Researcher: The target is the J domain of chaperone protein dnaJ 72 from Arabidopsis thaliana: DHYQVLGVTRNATKKEVKDAFRRLAIKYHPDKHAQSPEHVRHNATVRFKLVSEAYEVLNDDLKRASYNAGS

The starting antibody Fv, numbered sequentially along each chain, is: VH: EVQLVQSGAEVKKPGESLKISCKGSGYTFSIFAIGWVRQMPGKGLEWMGYIWPLISLIRYSEKFKVQVTISADKSISTAYLQWSSLKASDTAMYYCARIDYDGLTYIGMSVWGQGTLVTVSS VL: DIVMTQTPLSLSVTPGQPASISCRSSQSLLQSDGKNLLHWYLQKPGQSPQLLIYEASNRFSGVPDRFSGSGSGTDFTLKISRVEAEDVGVYYCMQTFRIPYTFGQGTKVEIK

Backbone model:
């Protein structure tokens, strides 16, 4: 669930979605983990991908509406 | 609840192929890595490799790299361990385990399958 | 490969007494962020392994507080303050610092 991935409620405003994305994207960005053991880097990559996908959907009015309707 | 359920015990002859499975339930399968661990009779644990389904990434212990194939099918939440030609030395218990993280913090293999006993004899 | 060496390989313990298991790695497991990538598992008779301790000293959820882990770098210890009957099994240390990830040989704990 994209809302759970960003740690926001289904009522989240666009600002709240963007703020959550910004915080999590910085935290999980692969460049911040380049010197970590391999499994740590892979986990960060997975988390970054999930956060980016959630943002792509929830930050776009049409995609968000479609996502909410399909659930 | 989070579960990993493995396919049943196998009795095979040398040279035969085999594909055993590990089905995940109670969670979103693709976002966690699945590791495979071998335990030969009366012996300890050996890490064989893991698969990261979401990012399509597989890593092997070099010891097992040419002996087995690790794969997954996300659409049915299942990971696989496969041999093209079994040897008697492949006789062992094989476990799958989900590798957990809390955010960026490694937790470990906290959810294990029940094991699949593979017996290879002539 | 990083070799993990456990001592002792076998322990026979009177119920209620403490137990201590040592794990030594052939290379340091200490990351630059201060974390030790050393973990402890228990395999009870006839069961799958279960996680006890991660990153040297953190107890996994549901693990009794009589279990504790300590150490850093190359030398690590698992302690059981008072051994109970359900603690019987084989204890393994494991490193996730470098592929291939490796386990120690195991320490079999039995009740005397």

Modeller: Every structure and binding change here is a computed prediction, not a measurement.

Researcher: What does heavy W52L, in CDR-H2, do to complex formation?

Modeller: Complex formation is predicted to be disfavoured, so the starting design remains the parent. Heavy Trp52 lies against His39, His42, Asn43 and Val46 along a target helix. The mutant has no reliable pose, but leucine is probably too small to cover that stretch.

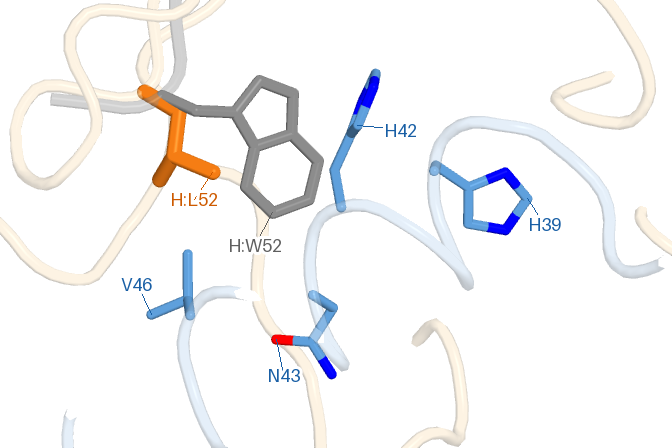
Heavy W52L beside target His39, His42, Asn43 and Val46, with the old side chain gray, the new one orange and target residues blue. These views use one predicted model apiece and draw its polar contacts as dashes; only those that persist from model to model count as bonds in the text.

Researcher: Does heavy W52H tighten or loosen the complex?

Modeller: It loosens the modelled complex greatly, and tryptophan stays. This mutant cannot be placed with confidence either. Histidine is aromatic but smaller and more polar, which suggests that a ring alone cannot replace tryptophan's broad surface.

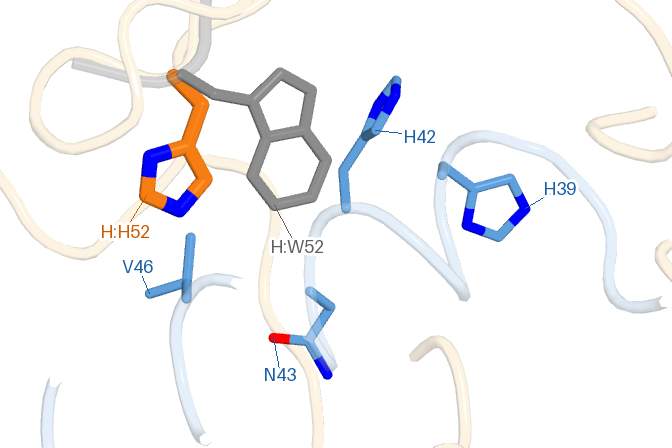
Heavy W52H, laid onto the parent's pose, with target His39, His42, Asn43 and Val46.

Researcher: How does heavy Y101S + light Q31S affect recognition of the target?

Modeller: Predicted recognition suffers, so neither swap is kept. In CDR-H3, heavy Tyr101 hydrogen-bonds to the backbone and side chain of target His39 and rests against it and Asn43. In CDR-L1, light Gln31 touches target Pro37. Serine may be too short at either site, but the mutant's pose is uncertain and the two effects cannot be separated.

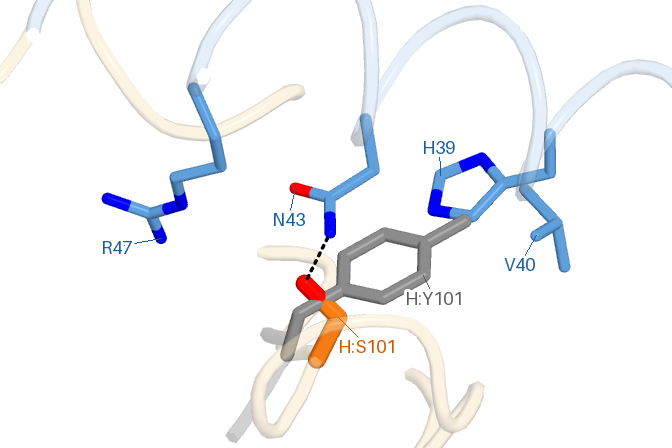
Heavy Y101S with target His39, Val40, Asn43 and Arg47.

Researcher: What is the prediction for complex formation with heavy R59N?

Modeller: It is predicted to be disfavoured, and the parent stands. Heavy Arg59, in CDR-H2, forms a salt bridge with target Glu38 and touches His42. There is no dependable pose for the mutant, but a short, neutral asparagine cannot supply that charge pairing, a likely cause of the loss.

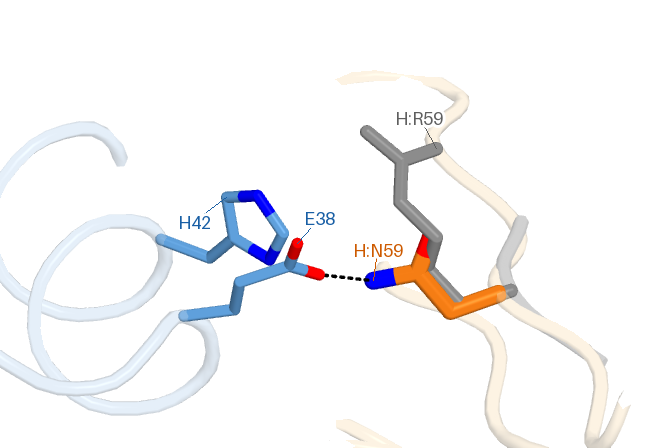
Heavy R59N with target Glu38 and His42.

Researcher: Is the complex tighter or looser with heavy S30P + light Q31L?

Modeller: Neither; the modelled complex is about as tight, and the pair is set aside. Heavy position 30, in CDR-H1, makes no consistent target contact as serine or proline. Light Leu31 meets target Pro37 as glutamine does. Heavy Tyr50 and light Thr96 lose their packing against target His39, at no apparent net cost.

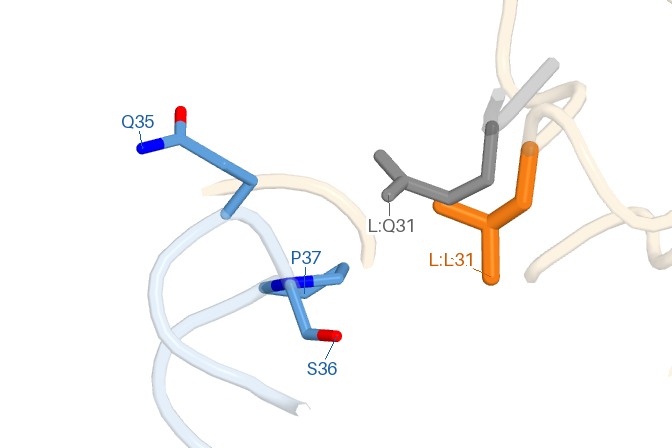
Light Q31L with target Gln35, Ser36 and Pro37.

Researcher: What does light L37Y mean for recognition?

Modeller: Recognition is predicted to improve, and this mutant becomes the parent. Light Leu37, in CDR-L1, reaches only target Pro37, whereas tyrosine also reaches His39 and Val40. The larger ring seems to fill the space where the target's loop enters the helix, outweighing a lost hydrogen bond from heavy Tyr50 to target His42.

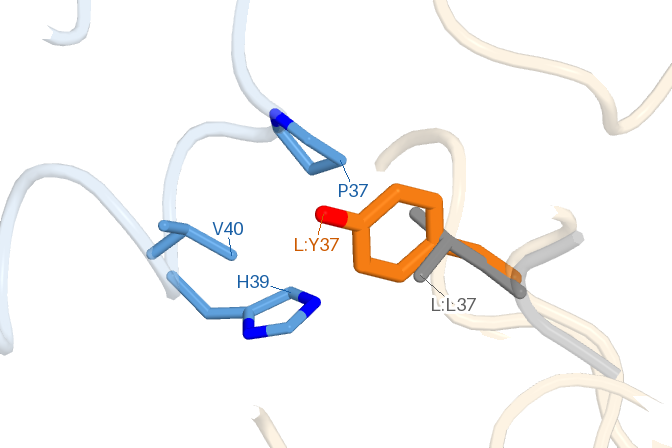
Light L37Y with target Pro37, His39 and Val40.

Researcher: How does complex formation respond to heavy L104V?

Modeller: It is predicted to be essentially unaffected, and leucine stays. Heavy Leu104, in CDR-H3, nestles among target Lys27, Tyr28, His33 and Ala44. Valine keeps only Tyr28 and His33, while packing also lapses between heavy Ile55 and target His42, and between heavy Arg59 and target Glu38. A compact hydrophobic group against those target rings may be enough.

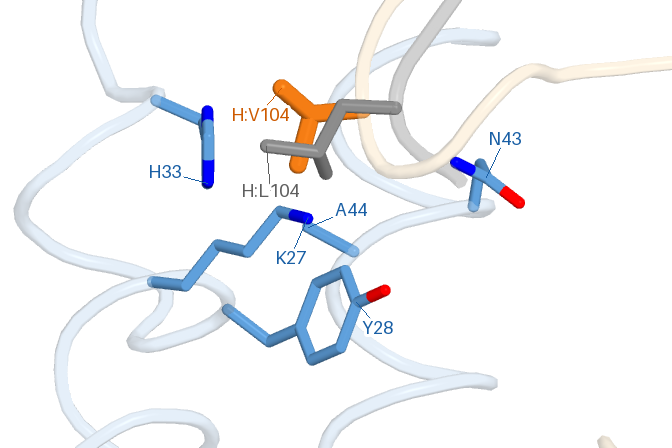
Heavy L104V with target Lys27, Tyr28, His33, Asn43 and Ala44.

Researcher: Does heavy G103D tighten or loosen the complex?

Modeller: It tightens the modelled complex and is carried forward. Heavy Gly103, in CDR-H3, offers only a backbone hydrogen bond to target Asn43. Aspartate keeps that and adds a salt bridge with target Lys27, a hydrogen bond and packing with Tyr28, and a backbone hydrogen bond to Arg47. A carboxylate plausibly suits this spot because both a positive charge and a hydroxyl donor are within reach.

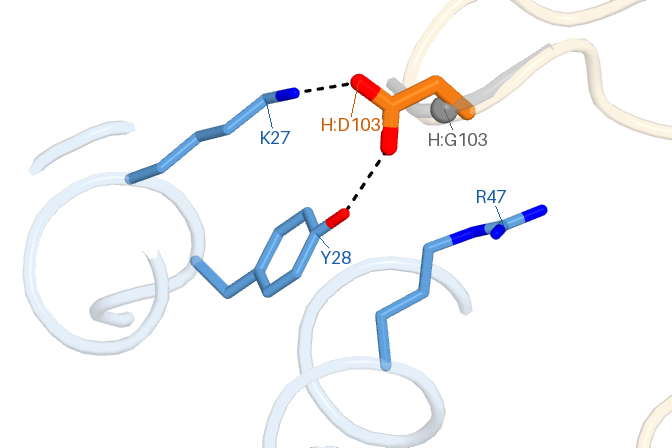
Heavy G103D with target Lys27, Tyr28 and Arg47.

Researcher: How well is the target recognised with heavy L104W?

Modeller: Predicted recognition suffers badly, so the swap is dropped. Tryptophan still meets target Lys27, Tyr28 and His33 but loses Ala44. Heavy Asp103 stops packing against target Tyr28, and heavy Tyr50 and Ile55 come away from target His42. Since valine also loses Ala44 without harm, the likelier problem is bulk disturbing the surrounding fit.

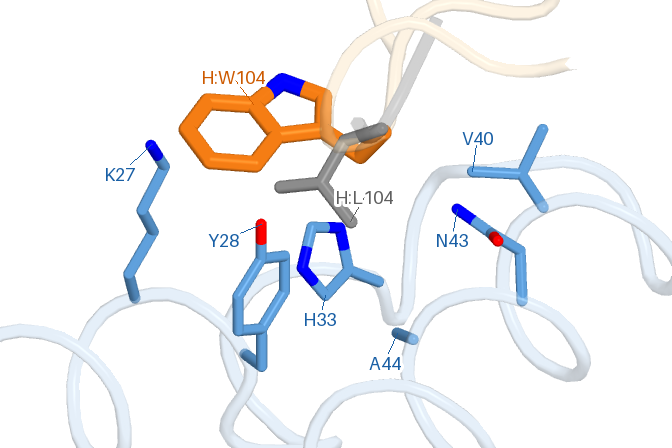
Heavy L104W with target Lys27, Tyr28, His33, Val40, Asn43 and Ala44.

Researcher: What does light Q31L alone do to complex formation?

Modeller: It is predicted to leave it much the same, so the parent is unchanged. In this parent, light Gln31 lies along target Gln35, Ser36 and Pro37, while leucine touches only Pro37. Light Ile99 gains packing against target Glu38 as heavy Arg59 loses it, and light Tyr101 gains a hydrogen bond to the target His39 backbone. These changes may cancel.

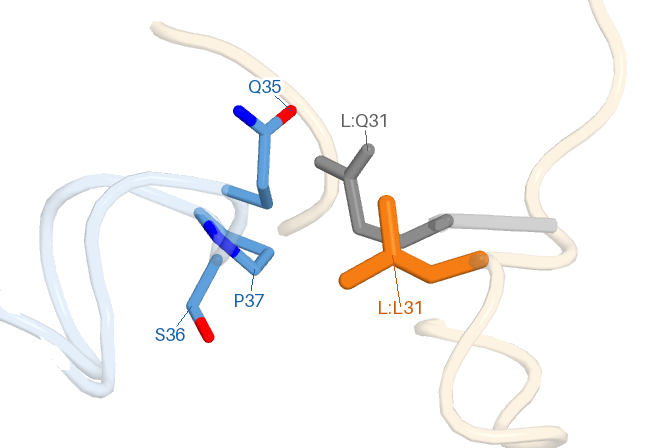
Light Q31L with target Gln35, Ser36 and Pro37.

Researcher: Does heavy L54D + light Y37F make the complex tighter or looser?

Modeller: The modelled complex loosens, and neither swap is kept. Heavy Leu54, in CDR-H2, contacts target Val46, Lys49 and Leu50. Aspartate engages only Lys49, though with a salt bridge and a backbone hydrogen bond. Light Phe37 keeps tyrosine's partners. Elsewhere, heavy Ile31 picks up target Val46, and light Gln31 loses target Pro37. Lost hydrophobic cover may outweigh the new charge pair, but the missing tyrosine hydroxyl could also matter.

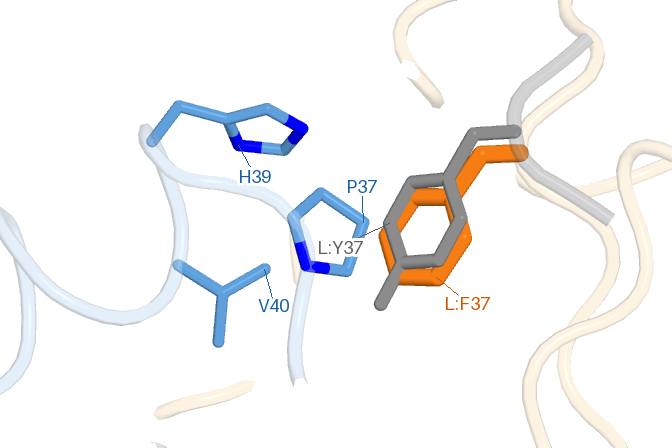
Light Y37F with target Pro37, His39 and Val40.

Researcher: What is the effect of heavy W52Y on recognition?

Modeller: Recognition is expected to suffer, so tryptophan remains. Tyrosine keeps target His42, Asn43 and Val46, but trades packing against His39 for a hydrogen bond to its backbone. Heavy Tyr101 also loses packing there, and neighbouring contacts with target His42 rearrange. With leucine and histidine falling short too, the full indole surface appears to matter.

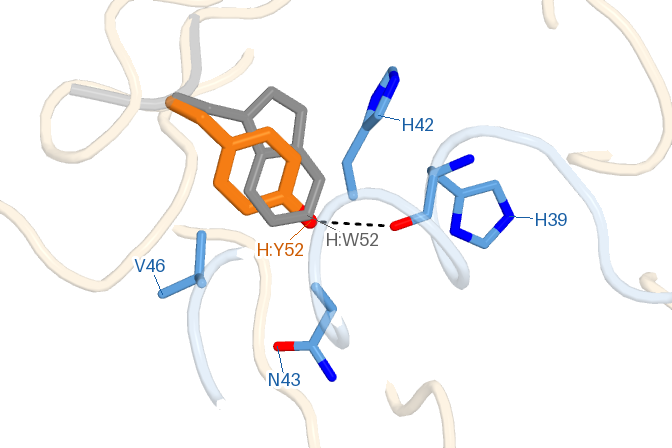
Heavy W52Y with target His39, His42, Asn43 and Val46.

Researcher: What is predicted for complex formation with heavy R59K + light Q31V?

Modeller: It is predicted to be favoured, and both swaps enter the parent. Heavy Lys59 keeps the salt bridge to target Glu38 without arginine's packing, and light Ile99 now leans against that glutamate. Light Val31 holds target Pro37 but gives up Gln35 and Ser36. The contacts offer no clear explanation, and this mutant alone cannot tell us which swap helps.

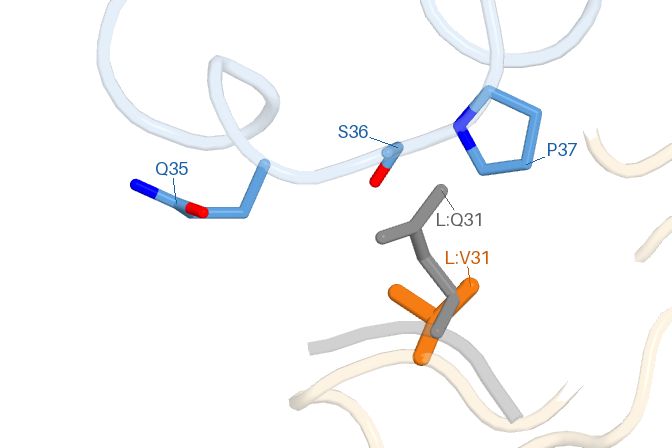
Light Q31V with target Gln35, Ser36 and Pro37.

Researcher: Does light Y101E tighten or loosen the complex?

Modeller: Neither; the modelled complex holds about as well, and tyrosine stays. Light Tyr101, in CDR-L3, rests against target His39, which glutamate only grazes. Heavy Leu54 meanwhile gains contact with target Val46. Either that compensates, or this ring contributes little.

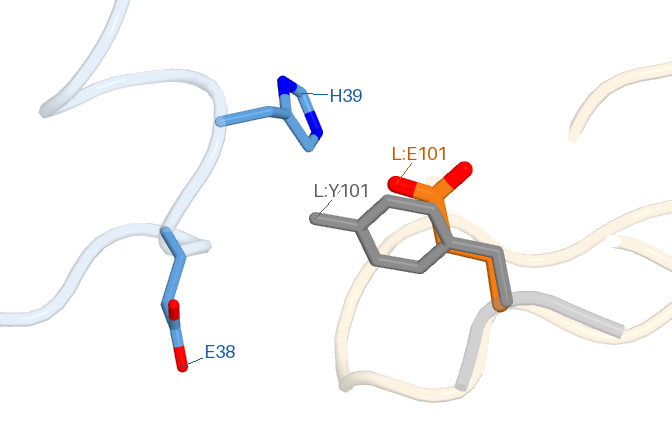
Light Y101E with target Glu38 and His39.

Researcher: How does recognition fare with heavy Y101T?

Modeller: Predicted recognition falls sharply, and the parent stands. Threonine still touches target Asn43 but loses tyrosine's packing and hydrogen bonds with His39. New hydrogen bonds from heavy Tyr50 to the target His39 backbone and from heavy Trp52 to target His42 do not make up for it. Consistent with the serine mutant, a hydroxyl seems insufficient without the ring's reach and surface.

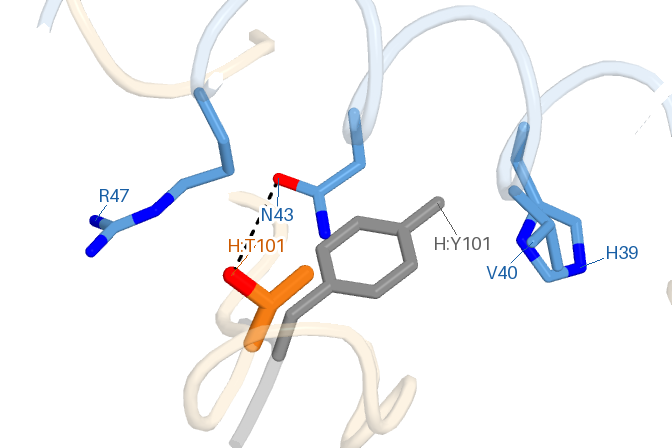
Heavy Y101T with target His39, Val40, Asn43 and Arg47.

Researcher: What does heavy K59R do to complex formation?

Modeller: It is predicted to have little effect, so lysine stays. Both residues form the salt bridge to target Glu38, although light Ile99 loses its contact there with arginine. This mutant retains light Val31, so the earlier paired gain probably comes mainly from valine. The contacts do not explain why leucine, which also touches target Pro37, brings no such gain.

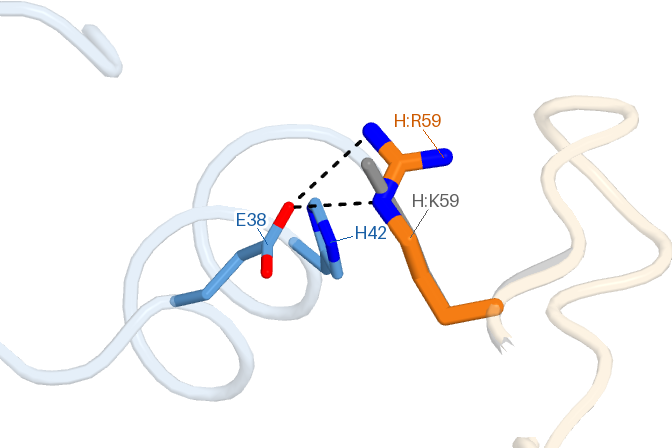
Heavy K59R with target Glu38 and His42.

Researcher: Is the complex tighter or looser with heavy L54F + heavy K59R?

Modeller: Neither; predicted binding is about the same, and the pair is not kept. Heavy Phe54 retains leucine's contacts with target Lys49 and Leu50, adding Val46 and a backbone hydrogen bond to Lys49. Heavy Arg59 keeps the salt bridge, and light Ile99 again loses target Glu38. As arginine alone changes little, phenylalanine appears tolerated, with no benefit from its extra contacts.

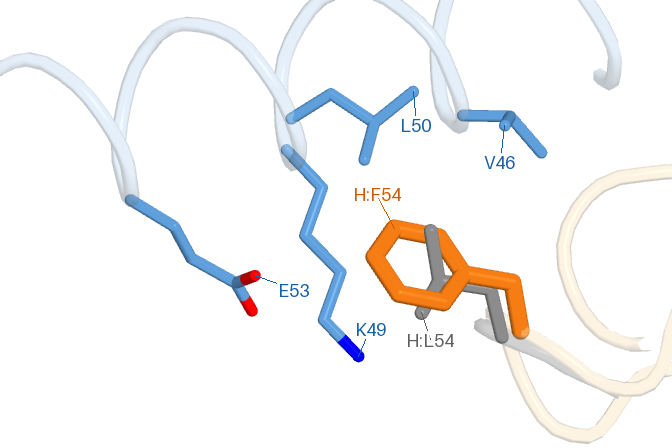
Heavy L54F with target Val46, Lys49, Leu50 and Glu53.

Researcher: Which design ranks best overall?

Modeller: The one carrying heavy R59K + heavy G103D + light Q31V + light L37Y. It is predicted to bind far better than the start, with moderate confidence in the modelled interface. Its sequence is: VH: EVQLVQSGAEVKKPGESLKISCKGSGYTFSIFAIGWVRQMPGKGLEWMGYIWPLISLIKYSEKFKVQVTISADKSISTAYLQWSSLKASDTAMYYCARIDYDDLTYIGMSVWGQGTLVTVSS VL: DIVMTQTPLSLSVTPGQPASISCRSSQSLLVSDGKNYLHWYLQKPGQSPQLLIYEASNRFSGVPDRFSGSGSGTDFTLKISRVEAEDVGVYYCMQTFRIPYTFGQGTKVEIK

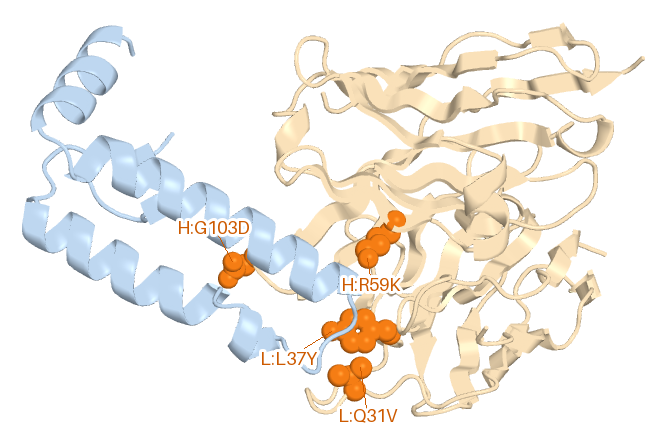
The whole final complex, with the target pale blue, the binder pale orange and side chains that differ from the start as orange spheres.

Researcher: What does this target want from a binder?

Modeller: The predictions favour large aromatic side chains around target His39 and its helix: tryptophan at heavy 52, a hydrogen-bonding tyrosine at heavy 101, and tyrosine at light 37, spanning target Pro37, His39 and Val40. They also favour matched charges, with aspartate at heavy 103 facing target Lys27 and Tyr28, and lysine or arginine at heavy 59 facing target Glu38.

Hydrophobic residues complete the preferred fit: leucine or valine at heavy 104, leucine or phenylalanine at heavy 54, and probably valine at light 31. Light 101 seems more forgiving, since it accepts glutamate.

The predictions argue against shrinking heavy 52 or heavy 101, removing the positive charge at heavy 59, or putting tryptophan at heavy 104. Aspartate at heavy 54 is also doubtful despite its salt bridge, though it appears only alongside another swap.